# Fitting a helical minibinder to DNA polymerase III subunit chi

The site on the Burkholderiales DNA polymerase III subunit chi posed a mixed chemical problem. Exposed aromatic and aliphatic side chains lay among acids and bases, so a binder had to cover a greasy surface while accommodating the charges around it.

Target sequence: MGKVEFHHGVGDKLSYACRLLRKAYKAGAKVVVTGDAATLRTLDKQLWVFDDQEFLPHVMAQPGQTVPPRQHDTPIWLSVDPDTAPGERGILINLGQEMPPGMARFERLFDIVSSAPDDRQLGRQRWKAYAAMGWQVQPHEVKE

Starting 84-residue binder: MREELYRKLKEAVKRASELKKSPEYDQEVRFGAFMEIFKYLYKLRRAGYIDKEIKRKVILLAYDGKYEEAYKIIDEYEKRVKSR

A model of the two together, with the target as the first chain:
């Protein structure tokens, strides 16, 4: 049964995601990030310029794209469909407003909720759903 | 060492610009061309040969496929630091 790290009170989801991904990368973790296509496209671009000192290897898999096998070991994988990510990856980061597809494949889920009222409401709905599915939900209040 | 890295960076940007005109220019070719540009910017930055703001600007232009603008910025910056 998996664990959900529920991060709420976030000011800027993409900035927060970049910092979380840097921490995960430095820890040697392999991560999938999911959300809507526009959000992932923006994150992909931001990851190239986020940290002047650190190279954060990442790839964005487009729907229908065949990603070359040499990229399959990339530690940060951005996809609207986490089930298509190659290999074993322990962490899923949800930047979207819906329940993330394919979450059962992952040991840890990070669910990121901004301070916006609509996002908080949808986040609460996801929290209840995770708990109902038997996932262990651990809240983390973020003050940004 | 500085001159060689700048030469390789400018060659990578030129190559990316030429590839963009090719009928074979797809997302994989674009990504490969971008990675080559990123590699030399990273090396220049680690060596202290390029400002953080210039590196960021060139990365963003290259990501958007604006290779002529990227080349201009690189060339102008290189000339400016050579004249010091």
């Amino acid at each position: 049964m998996g664990k959900v790290e529920f991060h709420h009170g976030v000011g800027d989801k993409l900035s927060y995601a970049c910092r979380l991904l840097r921490k995960a990368y430095k820890a040697g973790a392999k991560v999938v990030v999911t959300g809507d296509a526009a959000t992932l496209r923006t994150l992909d671009k931001q990851l190239w310029v986020f940290d002047d000192q650190e190279f954060l290897p990442h790839v964005m898999a487009q729907p229908g794209q065949t990603v070359p096998p040499r990229q399959h070991d990339t530690p940060i994988w951005l996809s609207v469909d986490p089930d298509t990510a190659p290999g074993e990856r322990g962490i899923l980061i949800n930047l979207g407003q819906e329940m993330p597809p394919g979450m059962a494949r992952f040991e840890r889920l990070f669910d990121i909720v901004s301070s916006a009222p609509d996002d908080r409401q949808l986040g609460r709905q996801r929290w209840k759903a995770y708990a109902a599915m038997g996932w262990q939900v651990q809240p983390h209040e973020v003050k940004e | 060492m500085r001159e060689e890295l700048y030469r390789k960076l400018k060659e990578a940007v030129k190559r990316a610009s030429e590839l963009k005109k090719s009928p074979e220019y797809d997302q994989e070719v674009r990504f490969g061309a971008f990675m080559e540009i990123f590699k030399y910017l990273y090396k220049l930055r680690r060596a202290g040969y390029i400002d953080k703001e210039i590196k960021r600007k060139v990365i963003l232009l290259a990501y958007d496929g604006k290779y002529e603008e990227a080349y201009k910025i690189i060339d102008e910056y290189e000339k400016r630091v050579k004249s010091r």

Binder helices 2 and 3 faced a target helix bearing D44, K45, W48 and V49, and a loop bearing D52 and F55. All structures and outcomes were computed, not measured.

## 1. R56M and Y63F

The R56M, Y63F variant had lower predicted affinity than the starting baseline. Both helix 3 positions kept their packing, but F63 lacked the hydroxyl that had hydrogen-bonded to target D44. That loss was a plausible cause, although neither replacement was tested alone.

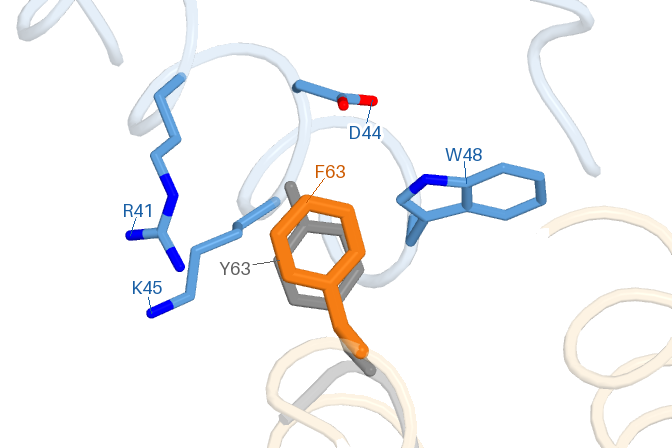
Y63F is shown with the old side chain in gray, the new one in orange, and target R41, D44, K45 and W48 in blue. Each close-up shows one of several predicted models, with close polar atoms joined by dashes; the text counts only contacts that most of the models share.

## 2. D64N

D64N lowered the predicted affinity. The helix 3 aspartate had formed a salt bridge with target K45, which the neutral amide hardly reached. The charge seemed to matter, even though binder E28 gained a bridge to target R70.

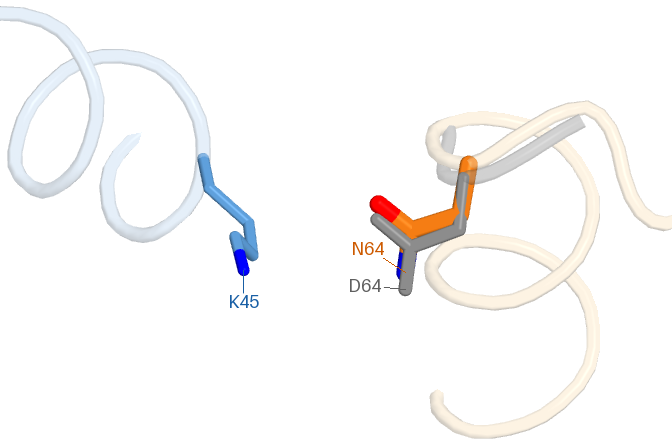
D64N is shown beside target K45.

## 3. F38Y and R56A

With F38Y and R56A, the binder was predicted to bind about as well as before, and the baseline stayed. Y38 on helix 2 still lay against target W48 and F55, while A56 still reached target V49. The replacements could have been individually neutral or mutually offsetting.

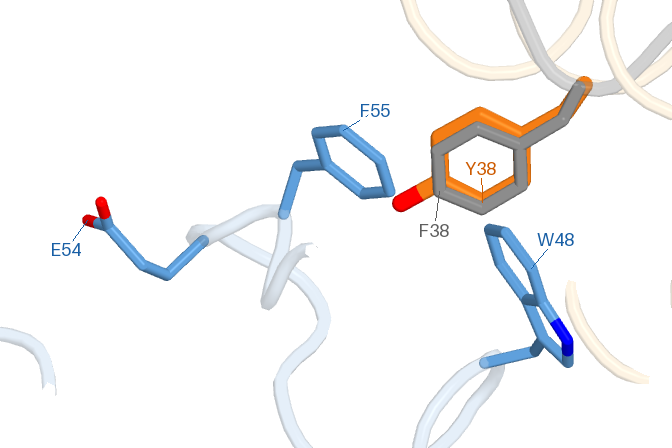
F38Y is shown with target W48, E54 and F55.

## 4. M35S, F38D and K55M

With M35S, F38D and K55M, predicted binding went down. On helix 2, S35 only grazed target W48, and D38 lost target F55. On helix 3, M55 gave up the salt bridge and backbone hydrogen bond to target D52. New contacts from binder Y42 apparently could not offset the thinner hydrophobic cover and lost charge pairing.

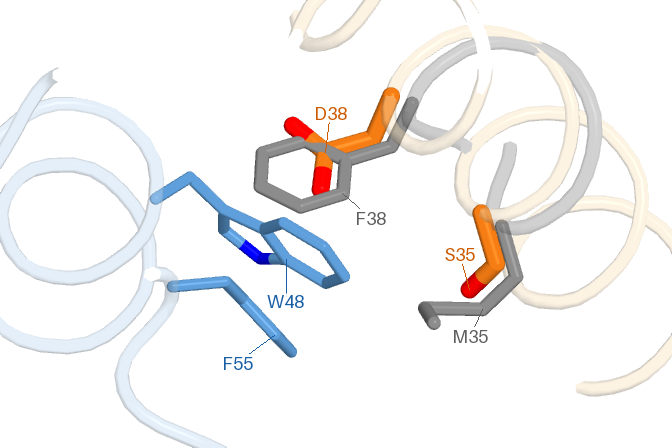
F38D and M35S are shown with target W48 and F55.

## 5. I59Q

Carrying I59Q, the binder formed a far weaker predicted interaction than the baseline. This helix 3 position still touched target V49, but a polar amide probably suited that nonpolar neighbour poorly. Elsewhere, new polar contacts appeared, while losses included binder F38 against target F55 and binder F31 against target Q71.

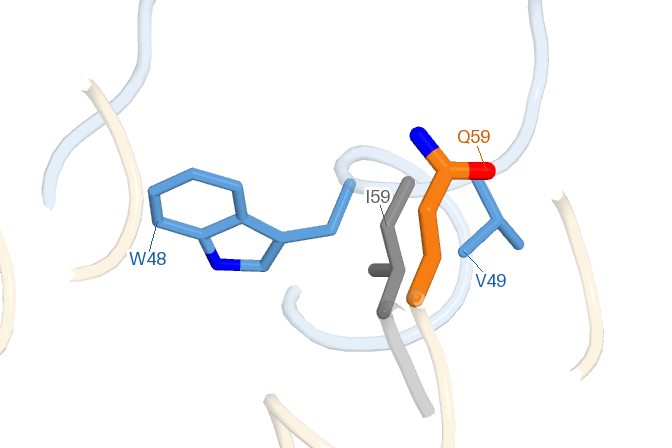
I59Q is shown beside target W48 and V49.

## 6. F34M, Y42F and R45N

The F34M, Y42F, R45N variant had higher predicted affinity and became the baseline. Along helix 2, M34 kept contact with target W48, F42 moved from target F55 to D52, Q53 and E54, and N45 made no lasting contact. Binder K52 took up a salt bridge to target D52 as the arginine's disappeared. This round alone could not assign the credit.

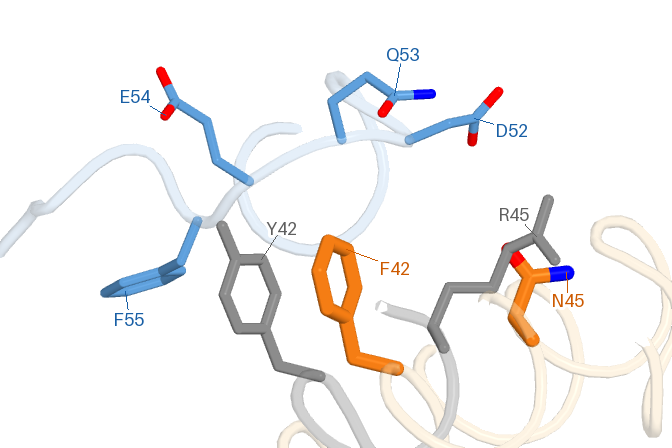
Y42F and R45N are shown with target D52, Q53, E54 and F55.

## 7. D64W

D64W sharply lowered the predicted affinity. The binder could no longer be placed reliably on the target, leaving no new contacts to interpret. As in round 2, removing the acidic partner of target K45 probably hurt, and the bulky indole may have added to the damage.

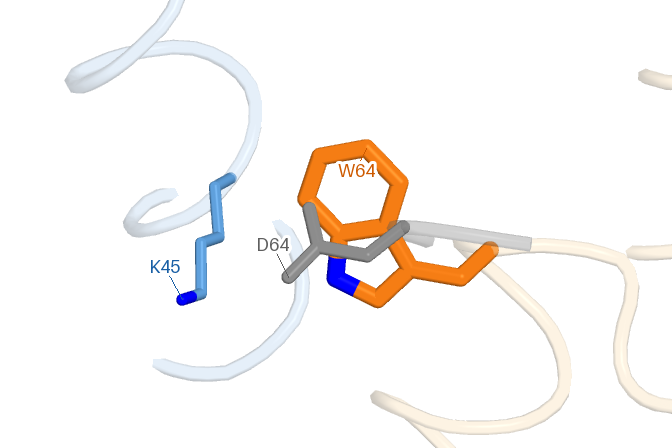
D64W is shown with target K45.

## 8. K55W

As for K55W, modelled binding ended up about the same, and the replacement was not kept. Tryptophan exchanged a hydrogen bond to the target D52 backbone for packing against target V49 and D52. Binder N45 picked up a bond to that backbone, perhaps helping to balance the trade.

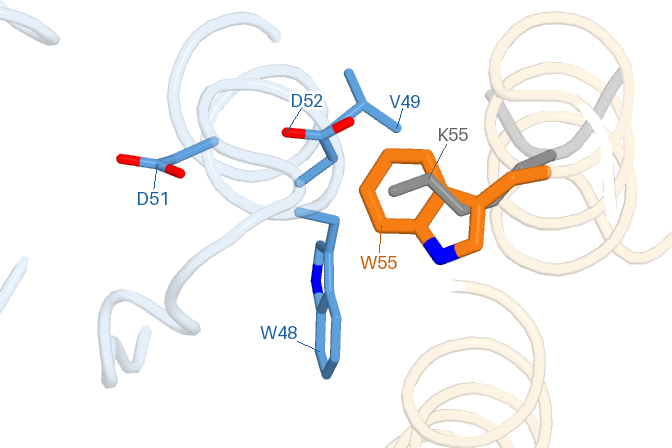
K55W is shown among target W48, V49, D51 and D52.

## 9. F42Y and N45R

With F42Y and N45R, predicted binding went up, and both reversions entered the baseline. R45 regained its salt bridge to target D52, while Y42 only brushed target Q53, making arginine the likelier contributor.

The binder now differed from the start only by F34M, which isolated that replacement as favorable. Flexible methionine may have fitted target W48 better than a rigid ring, although both made contact.

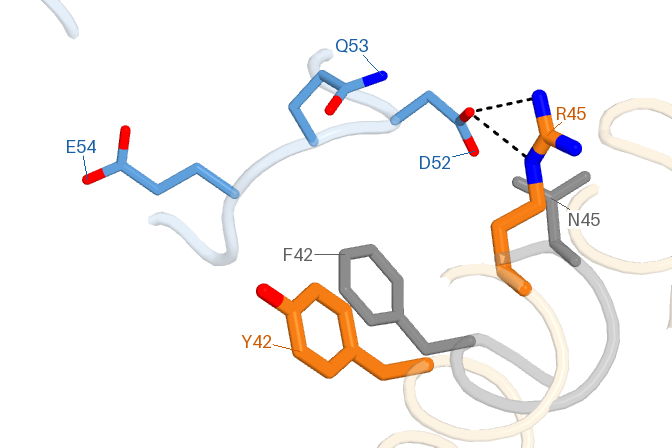
F42Y and N45R are shown with target D52, Q53 and E54.

## 10. Q27N, R45Y and I59L

Carrying Q27N, R45Y and I59L, the binder formed a weaker predicted interaction than the baseline. The shorter N27 on helix 2 lost hydrogen bonds to target Q65 and the M60 backbone. Y45 bonded to target Q53 but could not form a salt bridge with D52, and L59 kept target V49 but lost W48. Any of these losses could have contributed.

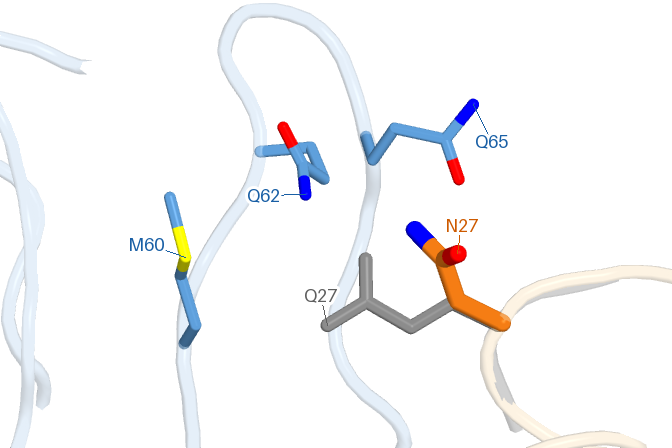
Q27N is shown near target M60, Q62 and Q65.

## 11. E28W and R45K

The E28W, R45K variant had lower predicted affinity than the baseline. W28 on helix 2 spread across target V59, V67, P68 and Q71 but forfeited a salt bridge to target R70. Binder K45 held no stable contact despite its charge, and binder K55 lost its polar links to target D52. Arginine's longer reach and broad guanidinium group may have suited that loop better.

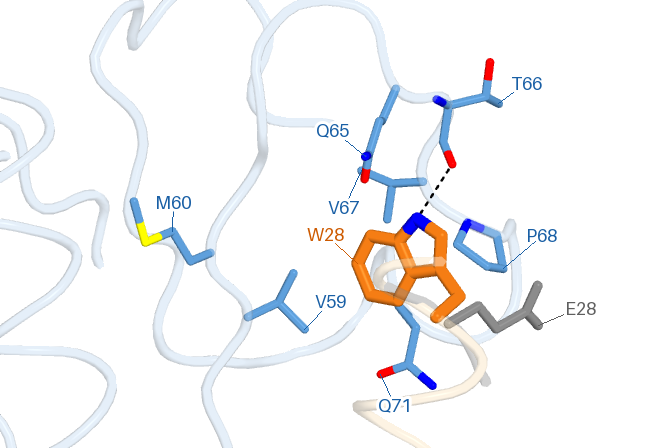
E28W is shown with target residues including V59, T66, V67, P68 and Q71.

## 12. F38Y

F38Y alone raised the predicted affinity and was carried forward. Tyrosine rested against target W48 and F55 just as phenylalanine had, so the contacts did not explain the gain. In round 3, R56A may have masked the benefit, or the benefit may have depended on binder M34.

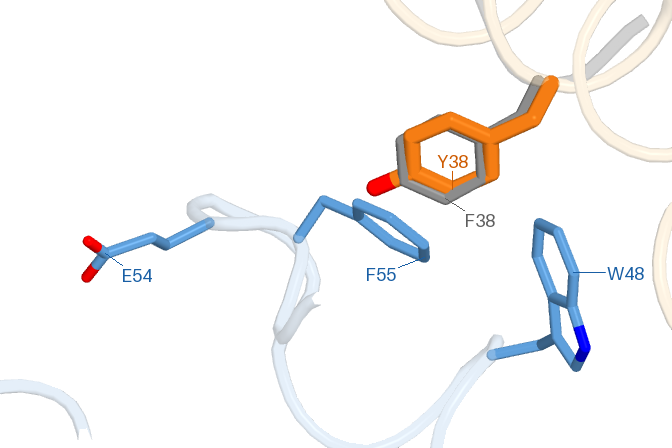
F38Y is shown beside target W48, E54 and F55.

## 13. M35W and R45V

As for M35W and R45V, the binder ended up with worse predicted binding. M35 had touched both target W48 and F55, whereas the larger W35 reached only F55. V45 let go of target D52, and binder K55 lost its salt bridge there too. A new bridge from binder K52 apparently did not compensate.

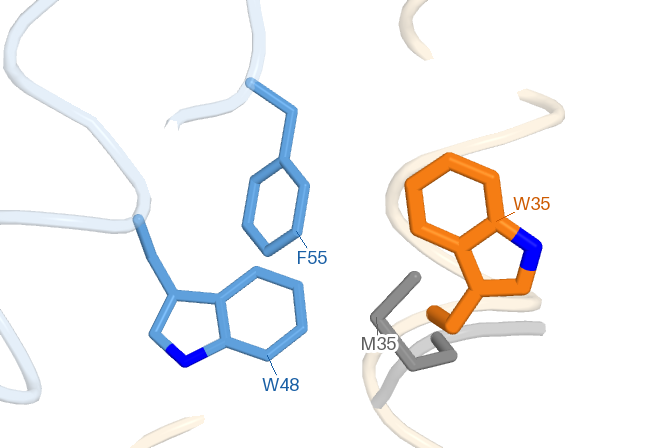
M35W is shown with target W48 and F55.

## 14. R45N, I59V and Y63L

With R45N, I59V and Y63L, predicted binding fell steeply. N45 lost target D52, the smaller V59 lost target W48, and L63 lost the hydrogen bonds to target D44 and the R41 backbone. Since R45N had appeared in an improved variant in round 6, the helix 3 replacements were the likelier source of so large a drop.

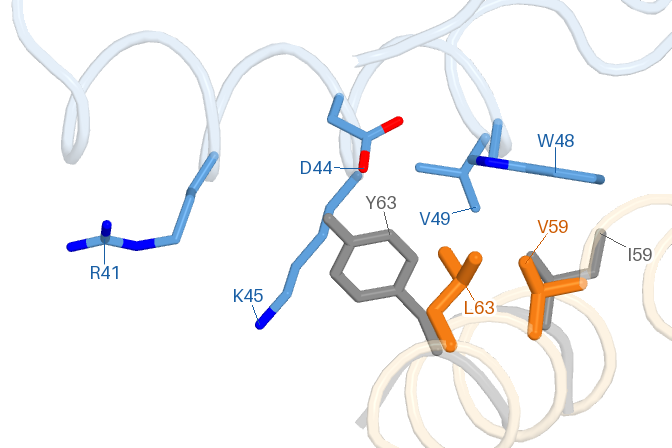
Y63L and I59V are shown with target R41, D44, K45, W48 and V49.

## 15. M34L and Y63K

Carrying M34L and Y63K, the binder formed a far weaker predicted interaction than the baseline. L34 still met target W48, and K63 formed a salt bridge with target D44, but the tyrosine's hydrogen bonds vanished and the binder shifted on the target. Charge pairing seemed a poor substitute for the ring and hydroxyl, though M34L may have shared the blame.

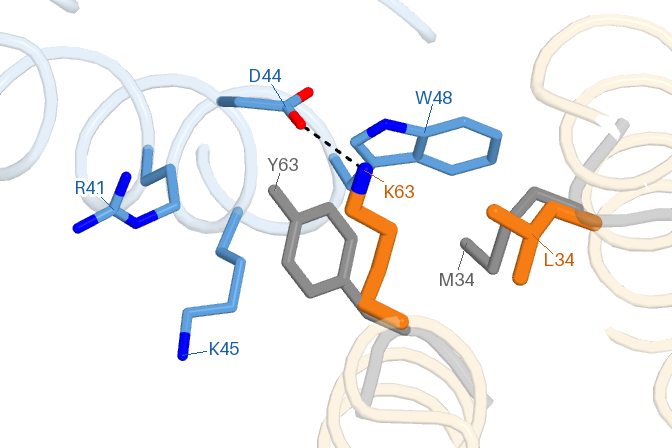
Y63K and M34L are shown with target R41, D44, K45 and W48.

## 16. E28S, Y38Q and R45D

The E28S, Y38Q, R45D variant had lower predicted affinity than the baseline. S28 still touched target P68, and Q38 still met target W48 and F55, though without an aromatic face. D45 replaced a salt bridge with a like charge that scarcely reached target D52. Repulsion and poorer packing were both plausible causes.

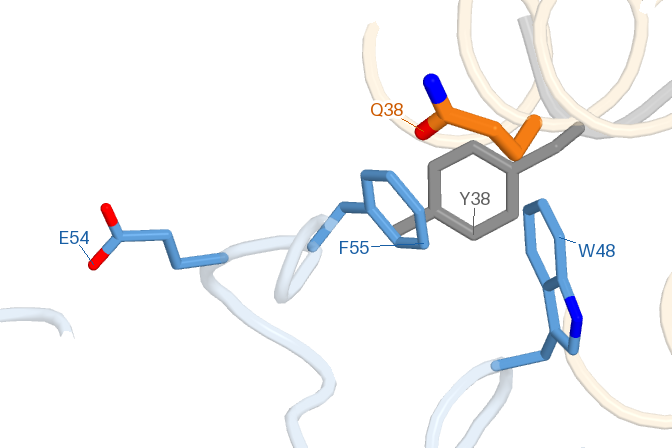
Y38Q is shown with target W48, E54 and F55.

## The resulting design

The best design came from round 12. It carried F34M and F38Y, had a confidently modelled interface, and was predicted to bind far better than the start.

Final sequence: MREELYRKLKEAVKRASELKKSPEYDQEVRFGAMMEIYKYLYKLRRAGYIDKEIKRKVILLAYDGKYEEAYKIIDEYEKRVKSR

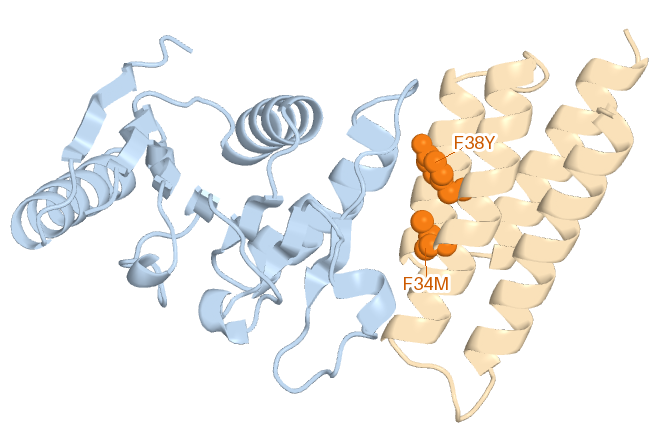
The whole final complex is shown with the target in pale blue, the binder in pale orange, and side chains that differ from the start as orange spheres.

## What this target wanted

The predictions favored hydrophobic cover over target W48, V49 and F55, supplied by binder F31, M34, M35, Y38 and I59. Methionine at 34, tyrosine at 38 and isoleucine at 59 each had support from variants differing at that position alone.

Around that core, they favored matched polar partners: binder D64 for target K45, binder R45 and K55 for target D52, and binder Y63 for target D44 and the R41 backbone. Position 55 also tolerated tryptophan, and the evidence for R45 and Y63 came only from combined replacements.

The predictions disfavored a polar amide at binder position 59 and loss of the acid at 64. With less certainty, they also argued against replacing Y63, putting serine or tryptophan at 35, or giving up the aromatic ring at 38.